Side-chain replacements in a minibinder against ExoI

The target is the succinoglycan biosynthesis protein ExoI from Mesorhizobium.

Target sequence: MITRAALLLATAALISSSAAATPLVGIPSVIDGDTIEIHGQRIRLNGIDAPESAQLCLDAAGKKYRCGQRASLTLADFLEAHRPISCIEVDRDQFRRMVAVCTAGGIDIGEWMVRKGYAVDWPKYSAGFYAKAETDARTAKRGLWAGSFDRPWEWRKQMTVQ

Starting binder sequence: GRAALFYALYILEHHGLSVEEFMDYLERMAKEMVEDPDPDPEVSSPVTEEDIEEFFRILRERFKDNPKMLALLDRVERELKAM

Predicted structure:
Amino acid sequence: MITRAALLLATAALISSSAAATPLVGIPSVIDGDTIEIHGQRIRLNGIDAPESAQLCLDAAGKKYRCGQRASLTLADFLEAHRPISCIEVDRDQFRRMVAVCTAGGIDIGEWMVRKGYAVDWPKYSAGFYAKAETDARTAKRGLWAGSFDRPWEWRKQMTVQ
Amino acid sequence: GRAALFYALYILEHHGLSVEEFMDYLERMAKEMVEDPDPDPEVSSPVTEEDIEEFFRILRERFKDNPKMLALLDRVERELKAM
Repeated sequence: MITRAALLLATAALISSSAAATPLVGIPSVIDGDTIEIHGQRIRLNGIDAPESAQLCLDAAGKKYRCGQRASLTLADFLEAHRPISCIEVDRDQFRRMVAVCTAGGIDIGEWMVRKGYAVDWPKYSAGFYAKAETDARTAKRGLWAGSFDRPWEWRKQMTVQ
Repeated sequence: GRAALFYALYILEHHGLSVEEFMDYLERMAKEMVEDPDPDPEVSSPVTEEDIEEFFRILRERFKDNPKMLALLDRVERELKAM
């Protein structure tokens, strides 16, 4: 059994050297289903994708609903009960927004959103790390999976083509 | 994008993967990055050659006594530099 302490010491240096590896800790506000803000710093949750604010989905009856708004409200409810949160930066986007993995009481917030069916695994940035959480949501028909929807990155491509 | 590399390091440090599980992760990461190499602007910055070299330097030191991992690292670095 390999101790976690030894692994942390060996590779934490890269995270430390690319950015001072102090977690950003605070009480978040929710911007949308995969984006939060702590003390004026916008933070994108890495490795998942939630419906955009303008995105509509179909429910189980085939009726349109505001799935982006639903995802945002679900995240906000979760974070009301699980604060403060801790975020570790993995990148900055091209608009200087932090991209991070955020946890609340040991719970990966992105994984929680995927498992509840309000975001999807984004293999381009997660290499499938959230795929099991997504399968759990899909088989239980939670959230987005109760009806039909476009994956948000596909939906965005359709919007930019116009 | 750059986020995919640093997330791999995050996973290695925080999730207790076996060497075999991490090798599988790296293969998936490489496949995804090669298939869709352009970063989404709101999600990640572009990967630089310096980022790739630093990432693999760290992993080669970490796994210096594992020939299978070193062979995988050689192949994946070549694939990423070619994208």

All structures and changes in binding described here are computed predictions, and none has been checked by experiment.

Round 1. P46H is far inferior to the starting design by the score. Binder Pro46 lies in a loop and only grazes target Gln94, and with histidine there the model cannot place the binder reliably. So light a contact does not explain the loss, though proline's rigid ring may help to shape the loop. The starting design is retained.

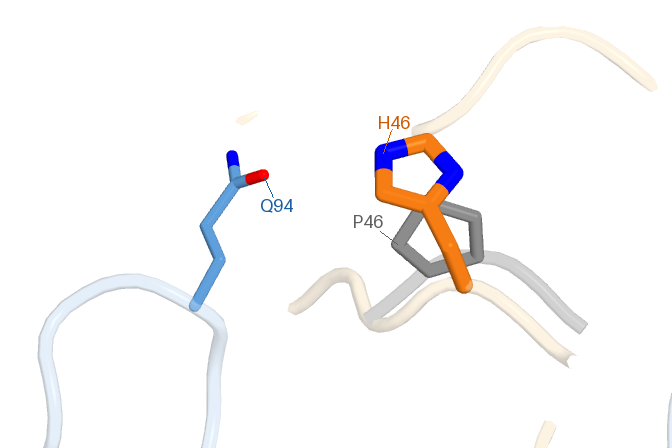
P46H beside target Gln94, with the old side chain in gray, the new one in orange and the target in blue. Throughout, dashed lines are the polar contacts of just the one model drawn; the text follows the consensus of the predictions, so the two can differ.

Round 2. The model rates A4W/P41H/E42D much less likely to bind than the start, and the set is dropped. In the starting binder, Ala4 of helix 1 brushes target Lys124 and Tyr125, loop residue Pro41 lies lightly against target Asp93, Gln94 and Phe95, and Glu42 forms a backbone hydrogen bond with target Arg97. The variant has no dependable pose. Crowding by tryptophan and a change in loop shape are both plausible, but cannot be separated.

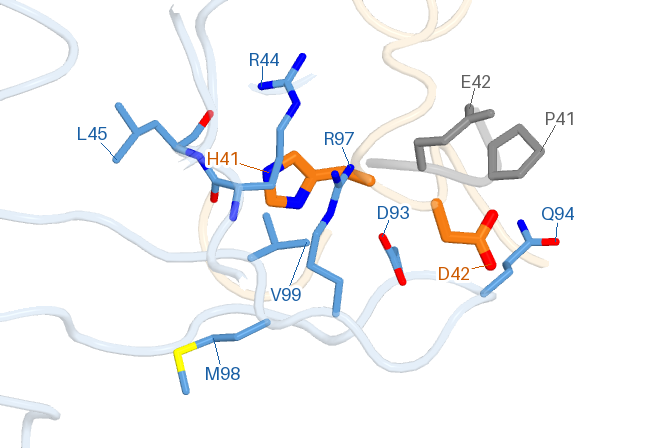
P41H/E42D near target Asp93, Gln94 and Arg97, with the variant overlaid on the earlier design's pose.

Round 3. F6W/R28P/D36H scores far below the start, which remains the best design so far. Binder Phe6 in helix 1 originally rests on target Val90, Arg28 in helix 2 hydrogen-bonds to the backbone of target Ala127, and loop residue Asp36 forms a salt bridge with target Lys124. No reliable complex emerges for the variant. Proline could disrupt the helix, histidine removes a complementary charge and tryptophan adds bulk, so any of them may contribute.

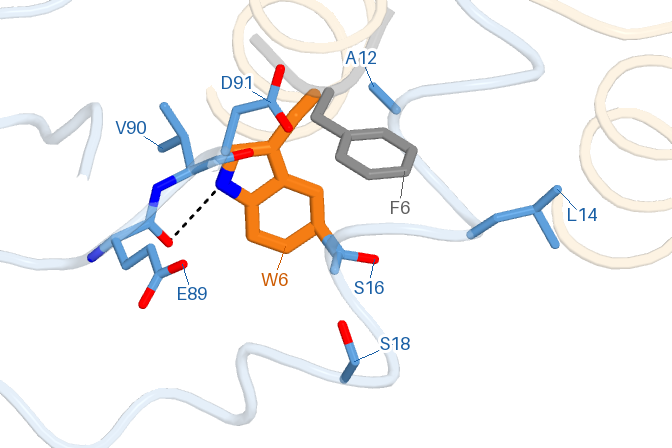
F6W among target residues including Leu14, Ser18, Val90 and Asp91.

Round 4. Y7F makes the binder more likely to bind, by the model, and is carried forward. Tyr7 of binder helix 1 sits among target Asn46, Val101, Ser126, Phe129 and Tyr130, with a hydrogen bond to Tyr130. Phenylalanine gives up that bond, keeps these neighbours and also reaches target Val90. A few contacts elsewhere lapse, including binder Ala3's packing against target Asp91. This largely hydrophobic site appears to suit the ring better without its hydroxyl, which is costly to remove from water.

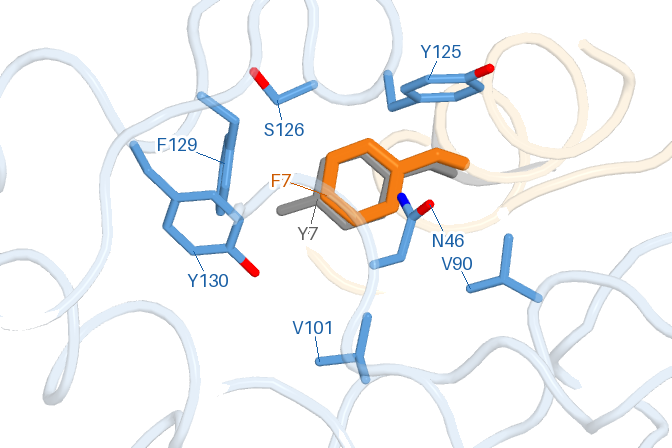
Y7F surrounded by target Asn46, Val90, Val101, Phe129 and Tyr130.

Round 5. By the score, E54P is inferior to the Y7F design, and it is not kept. Neither glutamate nor proline at this position in binder helix 3 touches the target consistently, and the only gain is renewed packing of binder Ala3 against target Asp91. The contacts do not account for the decline. Proline lacks the amide hydrogen used in helical bonding, so it may weaken the binder's own fold.

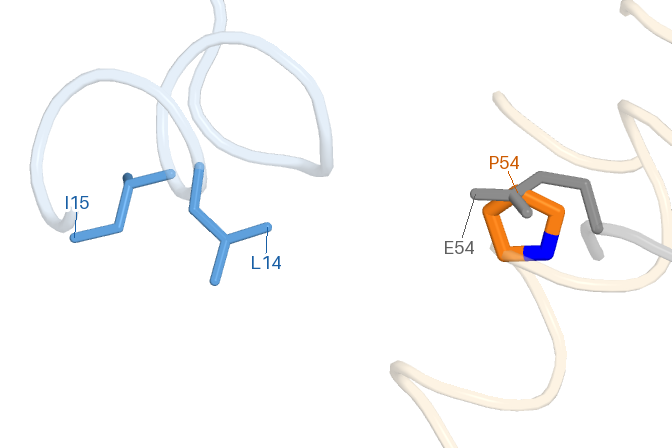
E54P with target Leu14 and Ile15.

Round 6. With F7M, the model finds binding much less likely than for the best design so far. Methionine keeps the ring's contacts with target Val101, Phe129 and Tyr130, but loses Asn46, Val90 and Ser126. The binder shifts, and its Tyr10 also leaves target Val90. In this background, a slim, flexible side chain seems unable to seat helix 1 as the ring does. Phe7 stays.

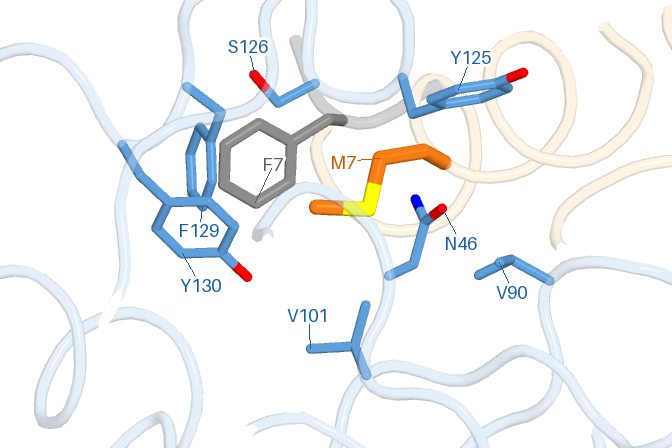
F7M amid target Asn46, Val90, Val101, Ser126, Phe129 and Tyr130.

Round 7. A4N is superior by the score and joins Y7F in the best design so far. Binder Ala4 lies against target Tyr125, whereas asparagine hydrogen-bonds to the backbone of target Lys124. Among other adjustments, binder Asp40 gains a backbone hydrogen bond to target Tyr125, while binder Asp36 loses one to Lys124. A small amide probably suits this part of helix 1 because a polar backbone group of the target is within reach.

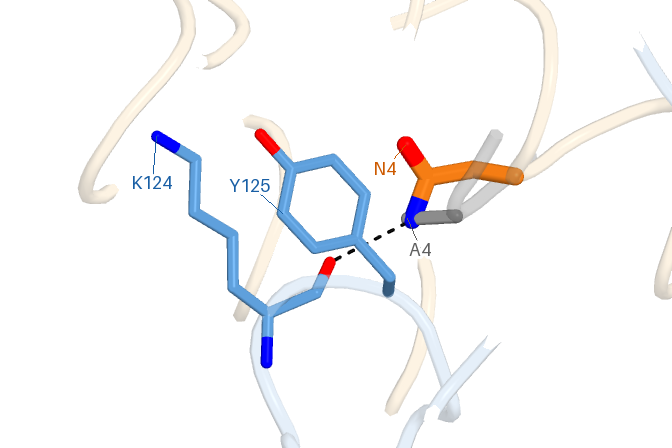
A4N next to target Lys124 and Tyr125.

Round 8. F6G/E32V/D38N is more likely to bind, by the model, and all three replacements are carried forward. In binder helix 1, Phe6 packs against target Leu14 and Val90, while glycine only skims Ser18 and Val90. In helix 2, Glu32 touches target Pro123 and Lys124, while valine meets Lys124 and Ala127. Loop residue 38 keeps its backbone hydrogen bond to target Lys124, and binder Ser45 loses a hydrogen bond to target Asp91. These contacts offer no clear reason for the gain, and no single replacement can be credited.

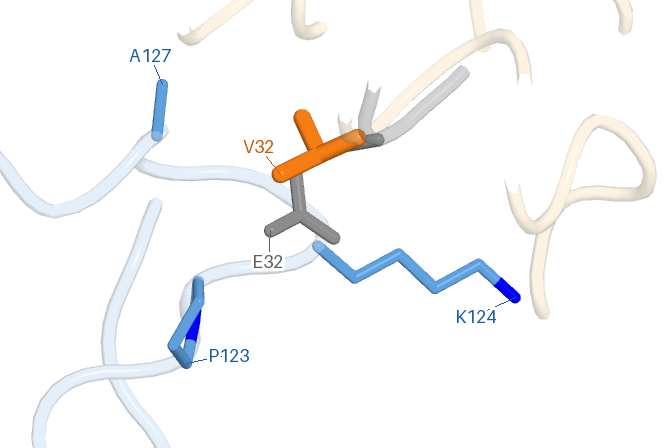
E32V alongside target Pro123, Lys124 and Ala127.

Round 9. The score places N4L/H15K/F55H below the round 8 design, which is retained. Binder Leu4 packs against target Tyr125 and Ser126 but cannot make asparagine's hydrogen bond to Lys124. Loop residue Lys15 keeps histidine's contact with target Phe129 and adds a salt bridge to target Asp108, while position 55 in helix 3 has no lasting target contact in either form. Binder Asn38 and Pro41 lose their backbone hydrogen bonds to the target. The lost bonds may outweigh the new contacts, although an effect of F55H on the fold is also possible.

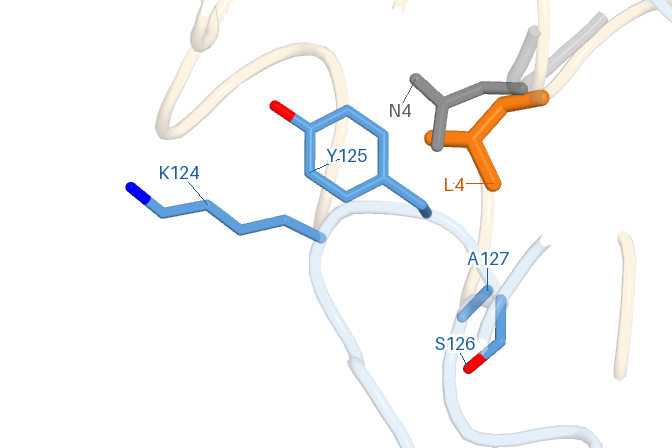
N4L with target Lys124, Tyr125, Ser126 and Ala127.

Round 10. F7M, now made in the round 8 design, leaves the modelled likelihood of binding about the same. Methionine again contacts target Val101, Phe129 and Tyr130 but not Ser126, and binder Val32 loses touch with target Ala127. Unlike in round 6, the binder holds its position. Phe7 already lacks the contacts with target Asn46 and Val90 in this background, so there may be less to lose. The cost of a replacement evidently depends on the surrounding sequence. Phe7 is kept.

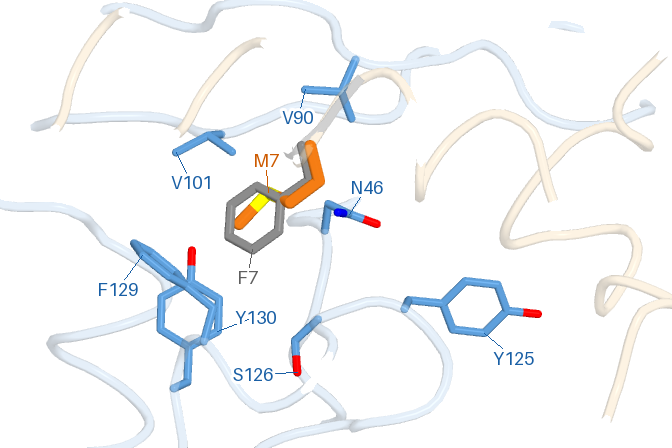
F7M near target Val101, Ser126, Phe129 and Tyr130.

Round 11. A3R/Y10S/E54Q is far inferior by the score and is discarded. In binder helix 1, Arg3 spreads across target Asp91, Val99 and Tyr125 but lacks alanine's backbone hydrogen bond to Asp91. Ser10 touches only target Val101, where tyrosine also covers Ile88. In helix 3, Gln54 loses the contact that Glu54 now makes with target Leu14. The pose moves, and binder Asp36, Asn38 and Asp40 lose contacts with target Lys124 or Trp122. Added bulk at position 3 or reduced bulk at position 10 could unseat the helix, but neither is tested alone.

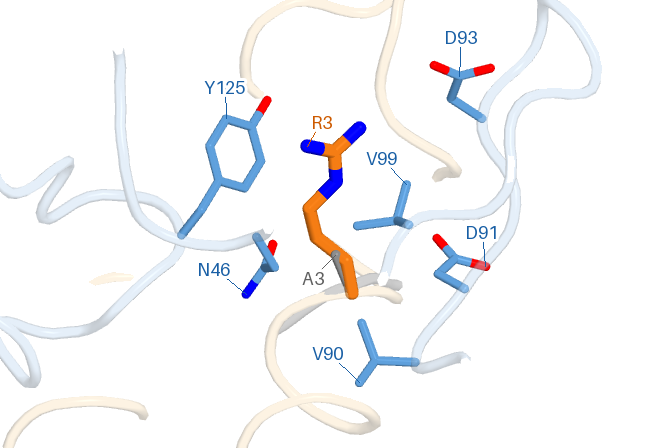
A3R among target residues including Asp91, Val99 and Tyr125.

Round 12. According to the model, F7S/Y25L/P41L is much less likely to bind, so the best design so far stands. Before the change, binder Phe7 occupies the site around target Val101, Phe129 and Tyr130, and Tyr25 of helix 2 hydrogen-bonds to the backbone of target Ser126. Binder Pro41 pairs backbone to backbone with target Gln94 and leans on Phe95. The variant's placement is too uncertain to assign contacts. Serine offers little hydrophobic surface and leucine has no hydroxyl, so several anchors may weaken together.

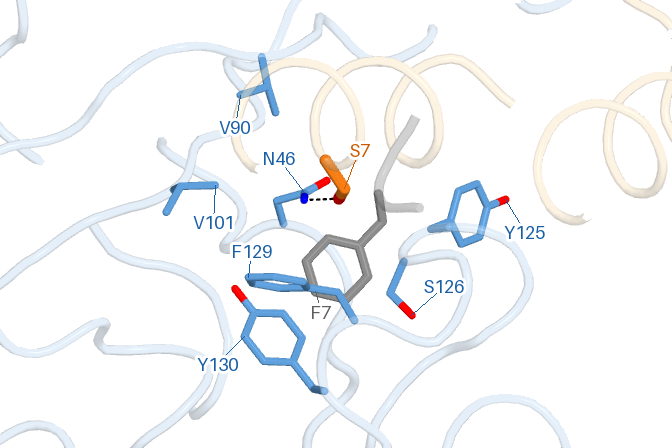
F7S with target Val101, Ser126, Phe129 and Tyr130.

Round 13. V32I is about level with the best design so far by the score, and valine is retained. Isoleucine in binder helix 2 keeps valine's contacts with target Lys124 and Ala127 and extends to Pro123. The position appears to accept either branched hydrophobic side chain, with no evident benefit from the extra carbon.

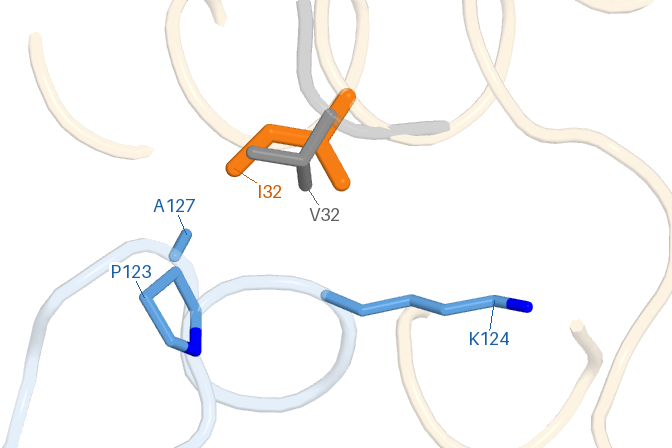
V32I beside target Pro123, Lys124 and Ala127.

Round 14. D40L makes binding far less likely in the model and is rejected. Asp40 in the binder loop forms a salt bridge with target Lys124, hydrogen-bonds to Tyr125 and packs against Trp122 and Tyr125. Leucine keeps none of this, and instead touches target Leu9 in a displaced pose. Binder Arg2 and Ala3 lose their polar bonds to target Asp91, and binder Pro41 loses its bond to target Gln94. Such wide effects from a single replacement suggest that the carboxylate helps to position the whole binder.

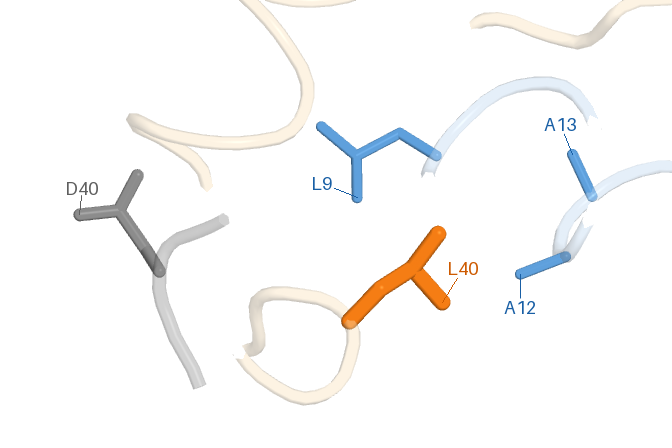
D40L near target Leu9, Ala12 and Ala13, with the old binder overlaid on the new pose.

Round 15. R2Q/E42L/R57Y is far inferior by the score and is not adopted. Binder Arg2, near the start of helix 1, forms a salt bridge with target Asp91, loop residue Glu42 rests against target Phe95, and Arg57 in helix 3 has no persistent target contact. The model finds no trustworthy arrangement for the variant. Neutral glutamine cannot preserve the salt bridge, which is a plausible cause, but the other replacements may share in the loss.

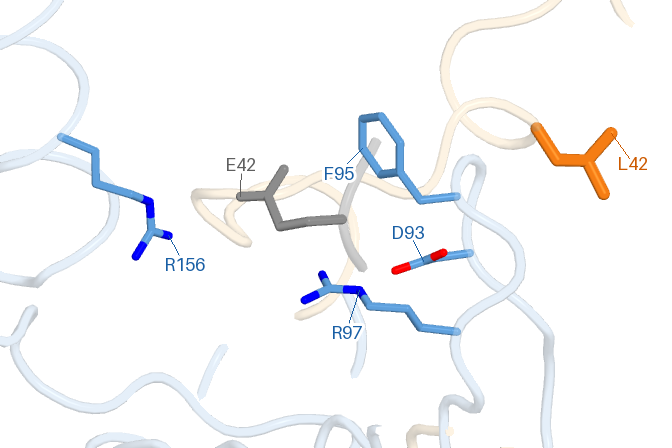
E42L near target Asp93, Phe95, Arg97 and Arg156, with the variant overlaid on the earlier design's pose.

The best design overall is that of round 8, which carries A4N/F6G/Y7F/E32V/D38N. By the model, it is far more likely to bind than the start, and its interface is predicted with confidence.

Final binder sequence: GRANLGFALYILEHHGLSVEEFMDYLERMAKVMVEDPNPDPEVSSPVTEEDIEEFFRILRERFKDNPKMLALLDRVERELKAM

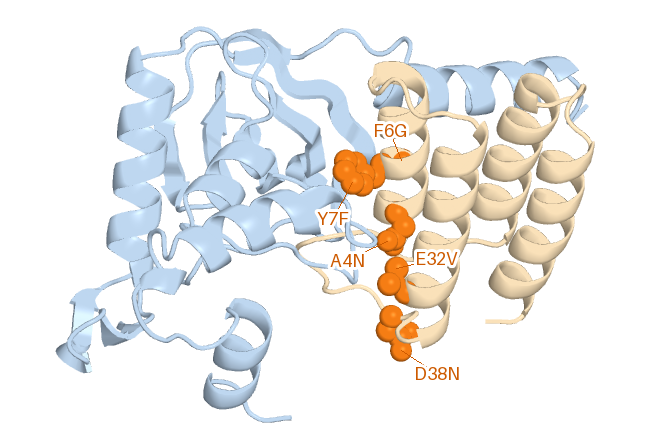
The whole final complex, with the target in pale blue, the binder in pale orange and the side chains that differ from the start as orange spheres.

The predictions favor a binder that combines hydrophobic packing from helix 1 with a polar grip from its loop. Position 7 suits phenylalanine against target Val101, Phe129 and Tyr130: tyrosine is inferior, and methionine is tolerated in only one of two backgrounds. Position 4 favors asparagine, which bonds to the backbone of target Lys124, and position 40 favors aspartate beside target Trp122, Lys124 and Tyr125. Valine and isoleucine serve about equally at position 32, while Gly6 and Asn38 are supported only as part of a set.

With less certainty, because they are replaced only in combination, the predictions also favor keeping binder Arg2 and the small Ala3 at target Asp91, Tyr10 across target Ile88 and Val101, Tyr25 and Arg28 on the target backbone at Ser126 and Ala127, Asp36 at target Lys124, and Pro41 and Glu42 by target Phe95. They disfavor exchanging the Asp40 carboxylate for leucine, replacing loop residue Pro46 with histidine, and placing proline within helix 3. New contacts appear to be of little help when they come at the expense of the loop's bonds to the target.